Client: The target is the anti-FlhC(2)FlhD(4) factor YdiV from Enterobacterales.

Target sequence: MKWKTDRMDSDFVSADRLMRALSNGEFKPYLQPVVSASDLTVSGAELLVRWHMPAGEIIPPAYFINRVESAGLLLSLTEKILNRAVAGLSEVKAMLPRGFRLAVNVTPALLAKREFTQMCLALAGHDSIHLVLELTEQQPFNMDRQTEEKLSRLCDAGVAFALDDFGTGCSVLSYLKHFPVSYIKMDRSFTQDILSEKISRYIVESVVGLAGKLGIDTVAEGVETQAQVNCLCSMGVDYLQGFFFWKTERNRCIYL

Starting minibinder: SISLNIFFFPSMDREDVMEEIEAILATVDELLESPDAKGRKKLKQFRRLLEQFLEFFEKAAKQ

In silico complex, binder last:
């Protein structure tokens, strides 16, 4: 059964239903691998969430995450999925590469919560996991003094930052003024067109070149084919992620 | 506050970055002369980003 926001019953995605889903452990962490372009080995993963309905449907966040945030439950959800992901990664600690990077998506509302900052600082002391916070253009951050102080504390504790903001301009400049960025993520629309569109190839090559001069690593998203891997690696992209690297077997090991 | 001491690009040659941005902008403008090029919208967005980066670096150089 496919879910769309325009077809959902309000009682089905009410704040009470979301609170019950949290209490019942219906939200599950998923880890999407991020691989090094130099040797195609896993270097980290992006923390994602899926809603496992009692009837067996698995619902992606596009259908529920905005309602979770509007209901004021985003911190609770993030805490539960992060703790479960960290617990699962700790069980396979000996199999993780040195400096395994766990990327977590952050909104301004989430960053405003002191409890979130405390959770990130506690995780920054983890001996097997290196935390990365992914900042998006879609909800711009207000870089006031309090926000800058939080980001500085997180940076001093060893937390890294990624921008999911290729091509929008204003948000990139706003963030780069205030704290060091470790990654720029290039949207899947460039990867989908990398083999067929000269302009997409030129933009990617240009971004990789500029990022290199700035000391920032590049991540290409939405990689689906070996041909895309070969092309992006030849352009000097530093990391890759997409369904090409994400198999069902790996999804199952993060449930537990 | 320690946040006021965050450095953007401590190992960067600012002049080298600005020269590369200017070269990319020249190529972008040439590519935009073709009205039927696929990815034209992406290229216009990229141009706006590059123009803002260049302005940022120009202001920083005048300190």
């Amino acid at each position: 059964m496919k879910w769309k926001t325009d077809r959902m019953d309000s009682d089905f995605v009410s704040a009470d239903r979301l609170m019950r889903a949290l209490s019942n452990g219906e939200f599950k962490p998923y880890l999407q691998p991020v691989v090094s372009a130099s040797d195609l080995t896993v270097s980290g993963a992006e923390l994602l969430v899926r809603w496992h309905m009692p009837a067996g449907e698995i619902i992606p966040p596009a259908y529920f995450i905005n309602r979770v945030e509007s209901a004021g439950l985003l911190l609770s959800l993030t805490e539960k999925i992060l703790n479960r992901a960290v617990a699962g990664l700790s069980e396979v600690k000996a199999m993780l590469p040195r400096g395994f990077r766990l990327a977590v998506n952050v909104t301004p509302a989430l960053l405003a919560k002191r409890e979130f900052t405390q959770m990130c600082l506690a995780l920054a002391g983890h001996d097997s996991i290196h935390l990365v916070l992914e900042l998006t253009e879609q909800q711009p951050f207000n870089m006031d003094r309090q926000t800058e102080e939080k980001l500085s504390r997180l940076c001093d504790a060893g937390v890294a930052f990624a921008l999911d903001d290729f091509g929008t301009g204003c948000s990139v400049l706003s963030y780069l003024k205030h704290f060091p960025v470790s990654y720029i993520k290039m949207d899947r629309s460039f990867t989908q067109d990398i083999l067929s569109e000269k302009i997409s190839r030129y933009i990617v090559e240009s971004v990789v070149g500029l990022a290199g001069k700035l000391g920032i690593d590049t991540v290409a998203e939405g990689v689906e084919t070996q041909a895309q891997v070969n092309c992006l690696c030849s352009m000097g992209v530093d990391y890759l992620q997409g369904f090409f690297f994400w198999k069902t077997e790996r999804n199952r090991c993060i449930y537990l | 506050s320690i946040s006021l001491n965050i450095f953007f690009f401590p190992s960067m040659d600012r002049e080298d970055v600005m020269e590369e941005i200017e070269a990319i902008l020249a190529t972008v403008d040439e590519l935009l002369e073709s009205p039927d090029a696929k990815g034209r919208k992406k290229l216009k967005q990229f141009r706006r980003l590059l123009e803002q980066f260049l302005e940022f670096f120009e202001k920083a150089a005048k300190q």

Consultant: All structures and binding effects discussed here are computed predictions rather than measurements.

Client: The first trial mutates the binder with Glu20Tyr. What happens?

Consultant: It ranks higher and becomes the incumbent. Glu20, in helix 2, lies against the target's Leu210 and forms a salt bridge with Lys213. Tyrosine gives up the bridge but still touches both, adds Gly209 and hydrogen-bonds to the Ser206 backbone. A broad ring with a polar tip probably suits this helical surface better than a charge.

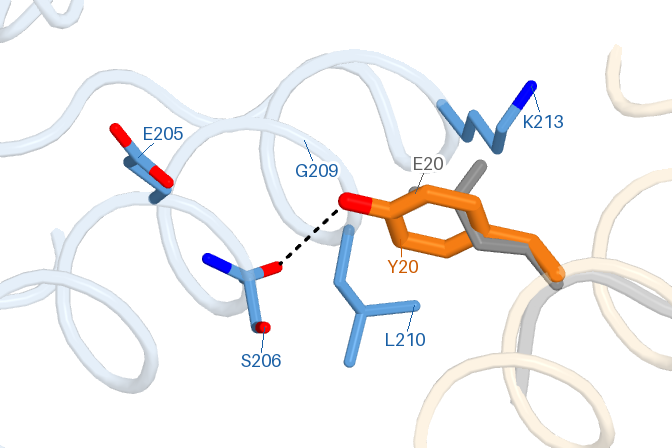
Glu20Tyr near target Ser206, Gly209, Leu210 and Lys213, with the old side chain gray, the new one orange and target residues blue. In every panel, a dashed line is a polar contact in that particular model; some don't hold up in repeat predictions, and the text doesn't count them.

Client: What about Phe8Asn, in helix 1?

Consultant: The ranking is about the same, so the incumbent stays. Phe8 covers the target from Leu176 through Pro180, whereas asparagine only grazes Pro180. The contacts don't explain why losing so much costs so little.

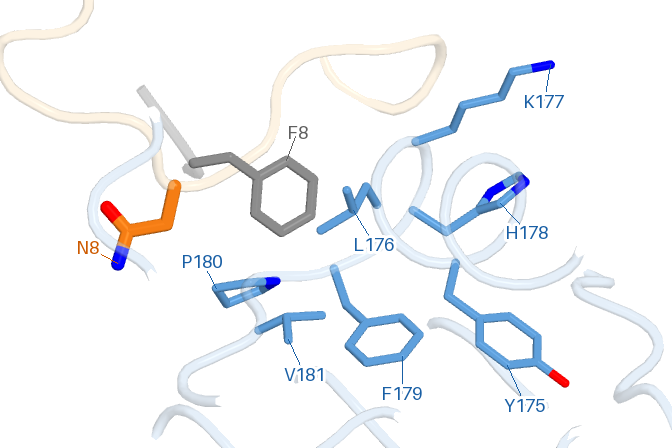
Phe8Asn beside target Leu176 through Pro180.

Client: And Phe7Arg + Phe8Asn + Tyr20Phe?

Consultant: That variant is predicted to bind worse. Positions 7 and 8 lose their hold on the target, including Pro180. Phe20 keeps the ring contacts but lacks the hydroxyl for bonding to target Ser206. Since Phe8Asn alone is neutral, suspicion falls on the other two, though the trial cannot separate them.

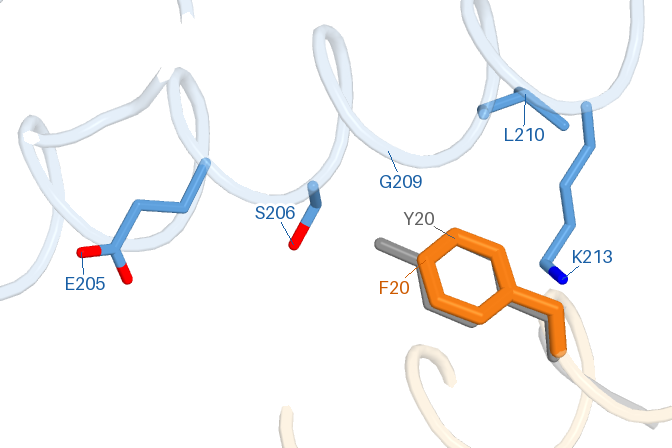
Tyr20Phe with target Ser206, Gly209, Leu210 and Lys213.

Client: How does Ala37Ser fare?

Consultant: It ranks level with the incumbent and is not kept. This loop alanine has no lasting target contact, and serine merely brushes the target's Ile199, probably too little to matter.

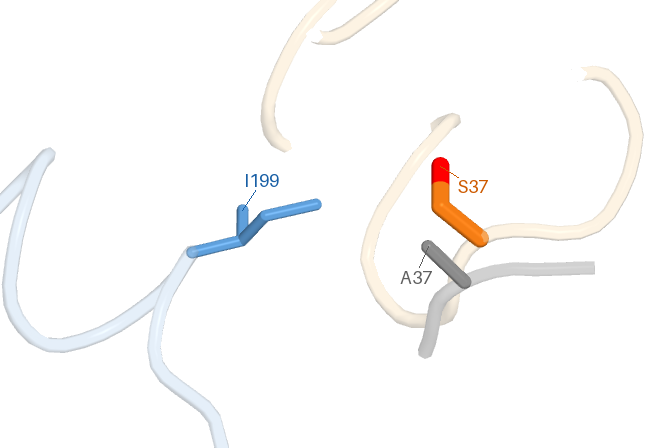
Ala37Ser near target Ile199.

Client: Next is Ile21Trp + Phe46Met + Phe57Met.

Consultant: It ranks far lower, with no reliable bound arrangement. In the incumbent, Ile21 meets target Leu210, while in helix 3 Phe46 covers Ile203, Ser206 and Val207, and Phe57 touches Leu214. Adding bulk at one site and removing two rings may spoil the hydrophobic fit, but no single mutation can be blamed.

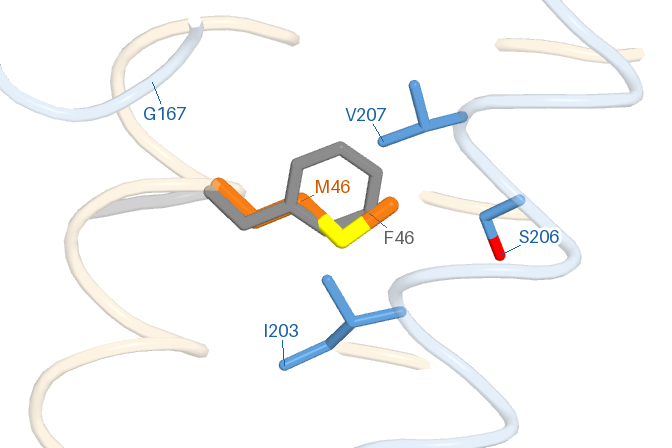
Phe46Met with target Ile203, Ser206 and Val207.

Client: What does Asn5Phe + Phe8Asn + Lys42Asp do?

Consultant: It is predicted to bind more tightly, and all three mutations carry forward. Asn5 has no stable contact, but Phe5 reaches the target's hydrophobic Leu176 and Leu214, while Asn8 retains Phe179 and Pro180. Asp42 loses lysine's links to target Ser189, Phe190 and Asp193 and only skims Ile203. Meanwhile binder Arg40 gains a salt bridge to Glu197, a hydrogen bond to Ser200 and contact with Ile199. Either the relocated ring or this rearrangement could account for the gain.

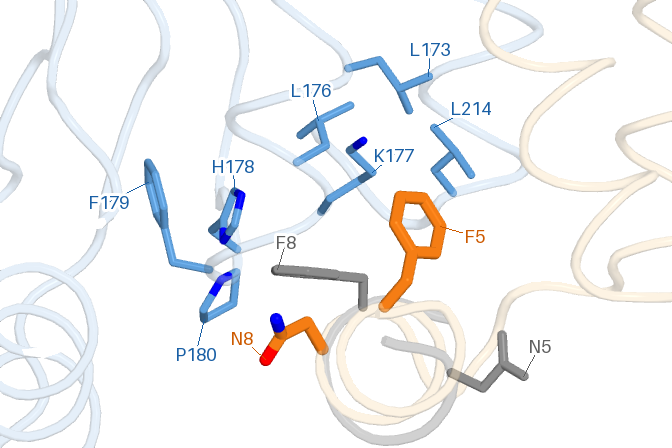
Asn5Phe and Phe8Asn near target Leu176, Phe179, Pro180 and Leu214.

Client: How about Ile24Phe?

Consultant: Predicted binding is much weaker, and the model cannot place the binder with confidence. Ile24, in helix 2, rests against target Tyr202 and Ser206. The space there probably accommodates a compact branched side chain but not a phenyl ring.

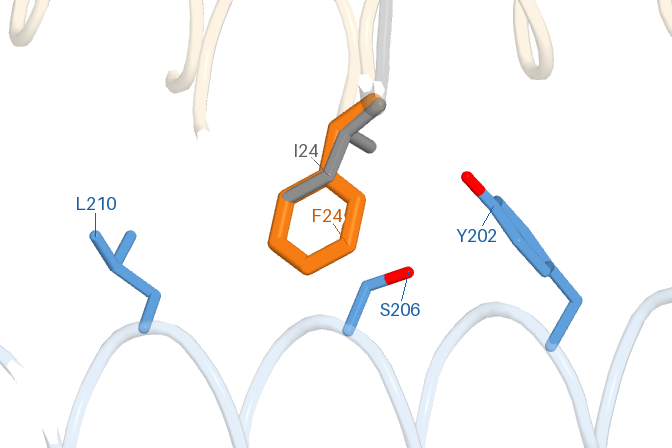
Ile24Phe with target Tyr202, Ser206 and Leu210.

Client: And Phe5Leu + Val17Arg + Thr27Val?

Consultant: This ranks far lower too, without a dependable complex. The mutations remove the ring on target Leu176 and Leu214, put a positive charge where valine touches Lys213, and delete the threonine hydroxyl that bonds to Tyr202. Any of these could hurt.

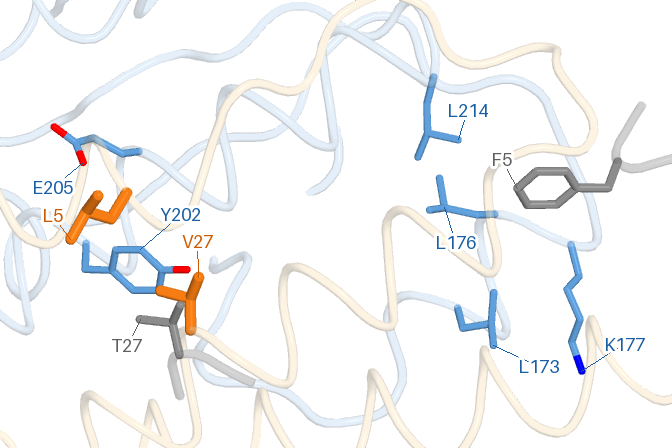
Phe5Leu and Thr27Val near target Leu176, Tyr202 and Leu214, with the variant superimposed on the earlier design's pose.

Client: What comes of Leu49Lys?

Consultant: It is predicted to bind far more weakly. Leu49, in helix 3, sits against the target's Phe166. Lysine leaves that ring for Gly167 and Gly169 and forms no salt bridge. The likely cost is trading a hydrophobic contact for an unpaired charge.

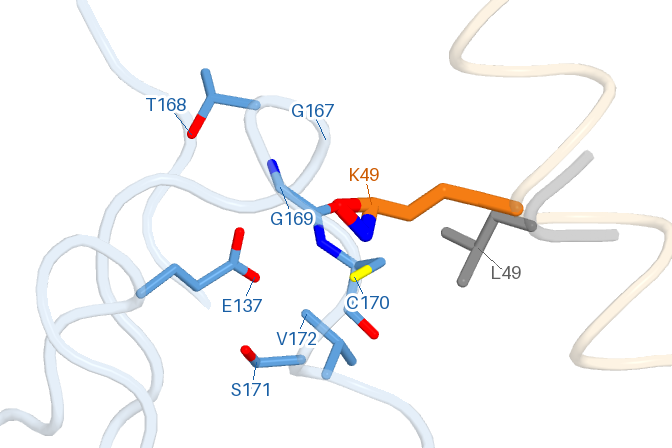
Leu49Lys beside target Gly167, Gly169 and Val172.

Client: Then Leu43Ala + Leu49His + Phe53Lys?

Consultant: The variant ranks much lower, and its placement is uncertain. Leu43 normally contacts target Ile199 and Ile203, Leu49 contacts Phe166, and Phe53 contacts Leu173 and Leu176. Shrinking the first and making the others polar plausibly strips helix 3 of its nonpolar grip, though their separate effects are unknown.

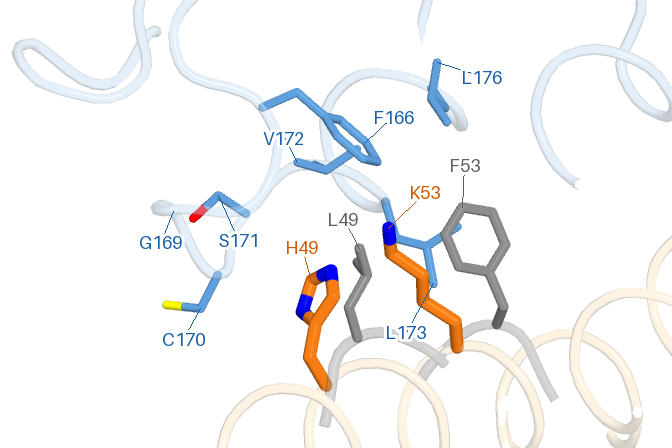
Leu49His and Phe53Lys near target Phe166, Leu173 and Leu176, with the variant overlaid on the earlier design's pose.

Client: What does Phe9Tyr give?

Consultant: A design that is predicted to bind better and becomes the incumbent. Phe9, in the loop after helix 1, touches target Leu176 and Ile216. Tyrosine keeps both, adds Pro180 and hydrogen-bonds to the backbone of Phe179 and Val181. The added hydroxyl appears to find polar partners in this target loop without sacrificing the ring's packing.

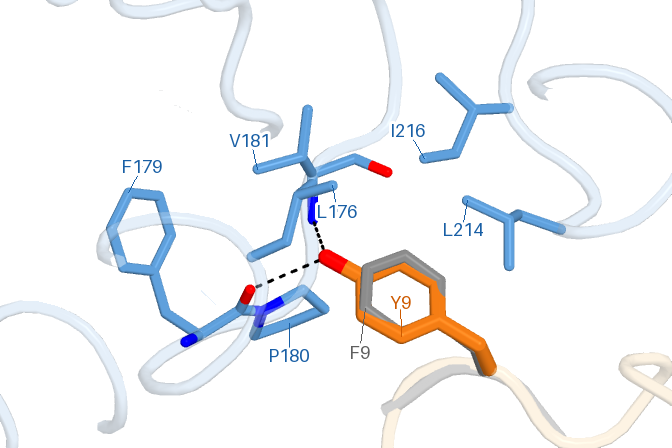
Phe9Tyr with target Leu176, Phe179, Pro180, Val181 and Ile216.

Client: And Leu49Met?

Consultant: The ranking hardly moves, so leucine stays. Methionine preserves the contacts leucine now makes with target Phe166 and Val172 and adds Gly169. Set beside the lysine result, this suggests that nonpolar character matters more here than exact shape.

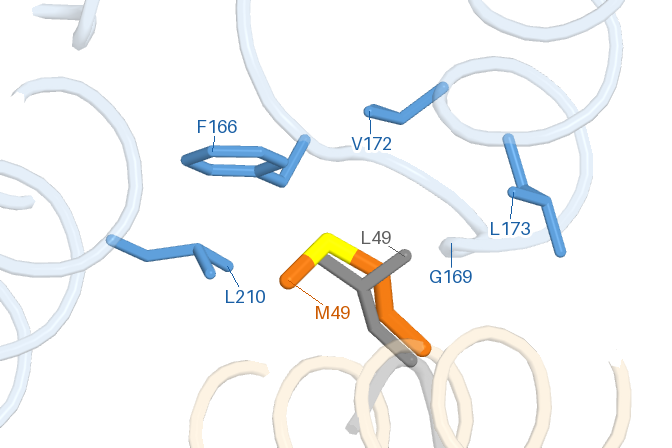
Leu49Met with target Phe166, Gly169 and Val172.

Client: How does Tyr9Glu + Thr27Ala + Phe46Ile turn out?

Consultant: Far worse binding is predicted, with no trustworthy pose. Glutamate puts a charge where the ring meets target Leu176 and Ile216, alanine cannot hydrogen-bond to Tyr202, and isoleucine offers less surface to Ile203 and Val207. The damage may be shared.

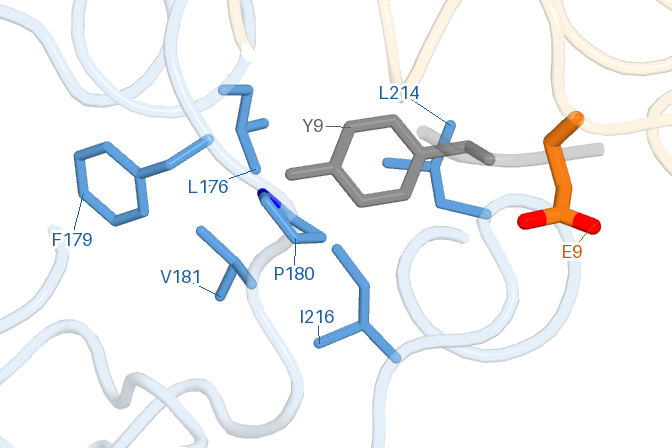
Tyr9Glu near target Leu176, Phe179, Val181 and Ile216.

Client: What about Phe53Met?

Consultant: It ranks about even and is not adopted. Methionine keeps target Leu173 and exchanges Leu176 for Leu210. This leucine-rich patch seems content with a flexible hydrophobic chain in place of a ring.

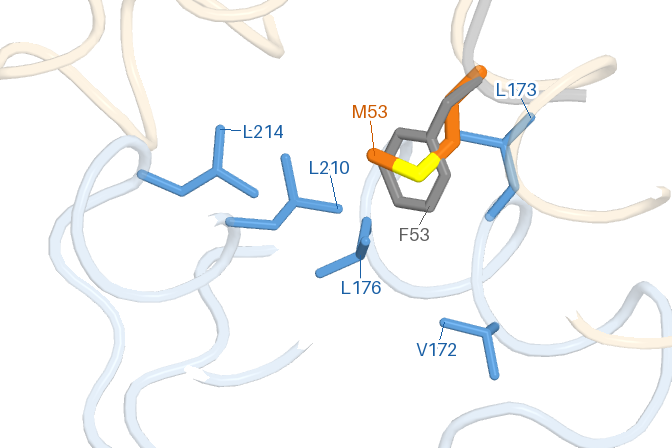
Phe53Met among target Leu173, Leu176 and Leu210.

Client: And Tyr9His + Asp16Glu + Arg48Lys?

Consultant: That ranks lower. His9 touches only target Gly215, losing tyrosine's packing and backbone hydrogen bonds, and the contacts of helix 1 shift. Glu16 keeps the salt bridge to target Lys213, and position 48 makes no persistent contact either way. Position 9 is the likeliest cause, although it is not isolated.

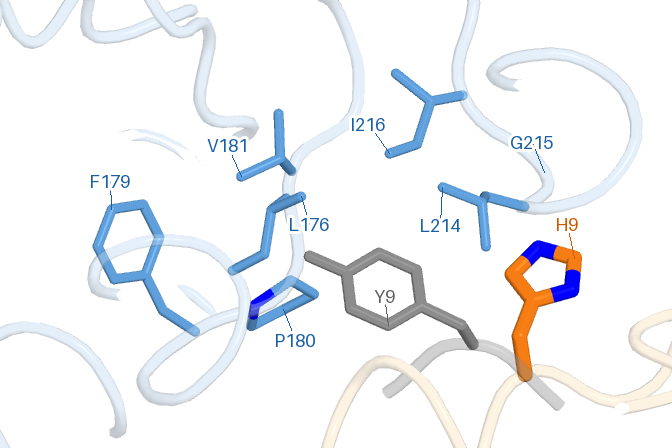
Tyr9His near target Phe179, Val181, Gly215 and Ile216.

Client: What happens with Gln52Tyr?

Consultant: Predicted binding is essentially unchanged, and the incumbent stands. Gln52, in helix 3, only brushes target Cys170 and Leu173, and tyrosine settles on nothing. A ring apparently adds little without a surface to rest on.

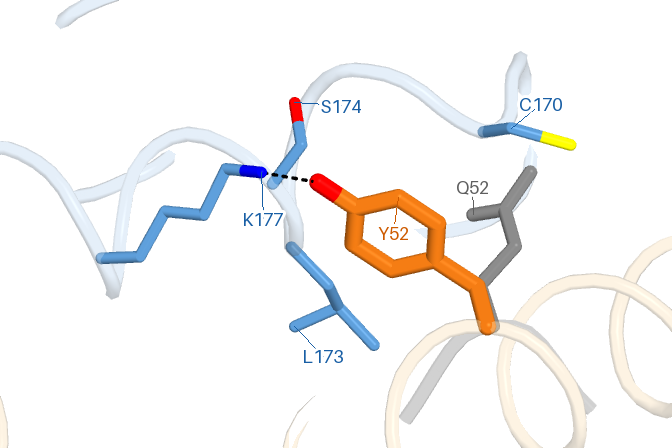
Gln52Tyr near target Cys170 and Leu173.

Client: Which design comes out best overall?

Consultant: The one carrying Asn5Phe + Phe8Asn + Phe9Tyr + Glu20Tyr + Lys42Asp. It ranks far higher than the start, and its interface is predicted with confidence.

Final sequence: SISLFIFNYPSMDREDVMEYIEAILATVDELLESPDAKGRKDLKQFRRLLEQFLEFFEKAAKQ

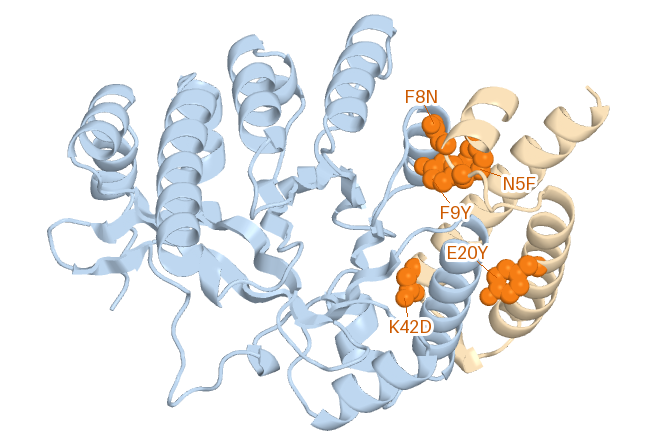
The final complex, with the target pale blue, the binder pale orange and side chains that differ from the start as orange spheres.

Client: So what does this target want from a binder?

Consultant: The predictions favor a broad hydrophobic face with well-placed hydrogen bonds. Tyrosines at binder positions 9 and 20 have the clearest support, each combining ring packing with bonding to the target backbone. Position 24 suits compact isoleucine against target Tyr202 and Ser206. Position 49 takes leucine or methionine against Phe166 and Val172, and position 53 takes phenylalanine or methionine against Leu173.

Binder Phe5, Ile21, Leu43 and Phe46 extend the nonpolar face, while Asp16, Thr27 and Arg40 pair with target Lys213, Tyr202 and Glu197, respectively. None of these is varied alone, so their individual importance is less certain.

The predictions argue against phenylalanine at 24 and lysine at 49 and, more tentatively, against giving up either tyrosine or shrinking or charging several hydrophobic contacts at once.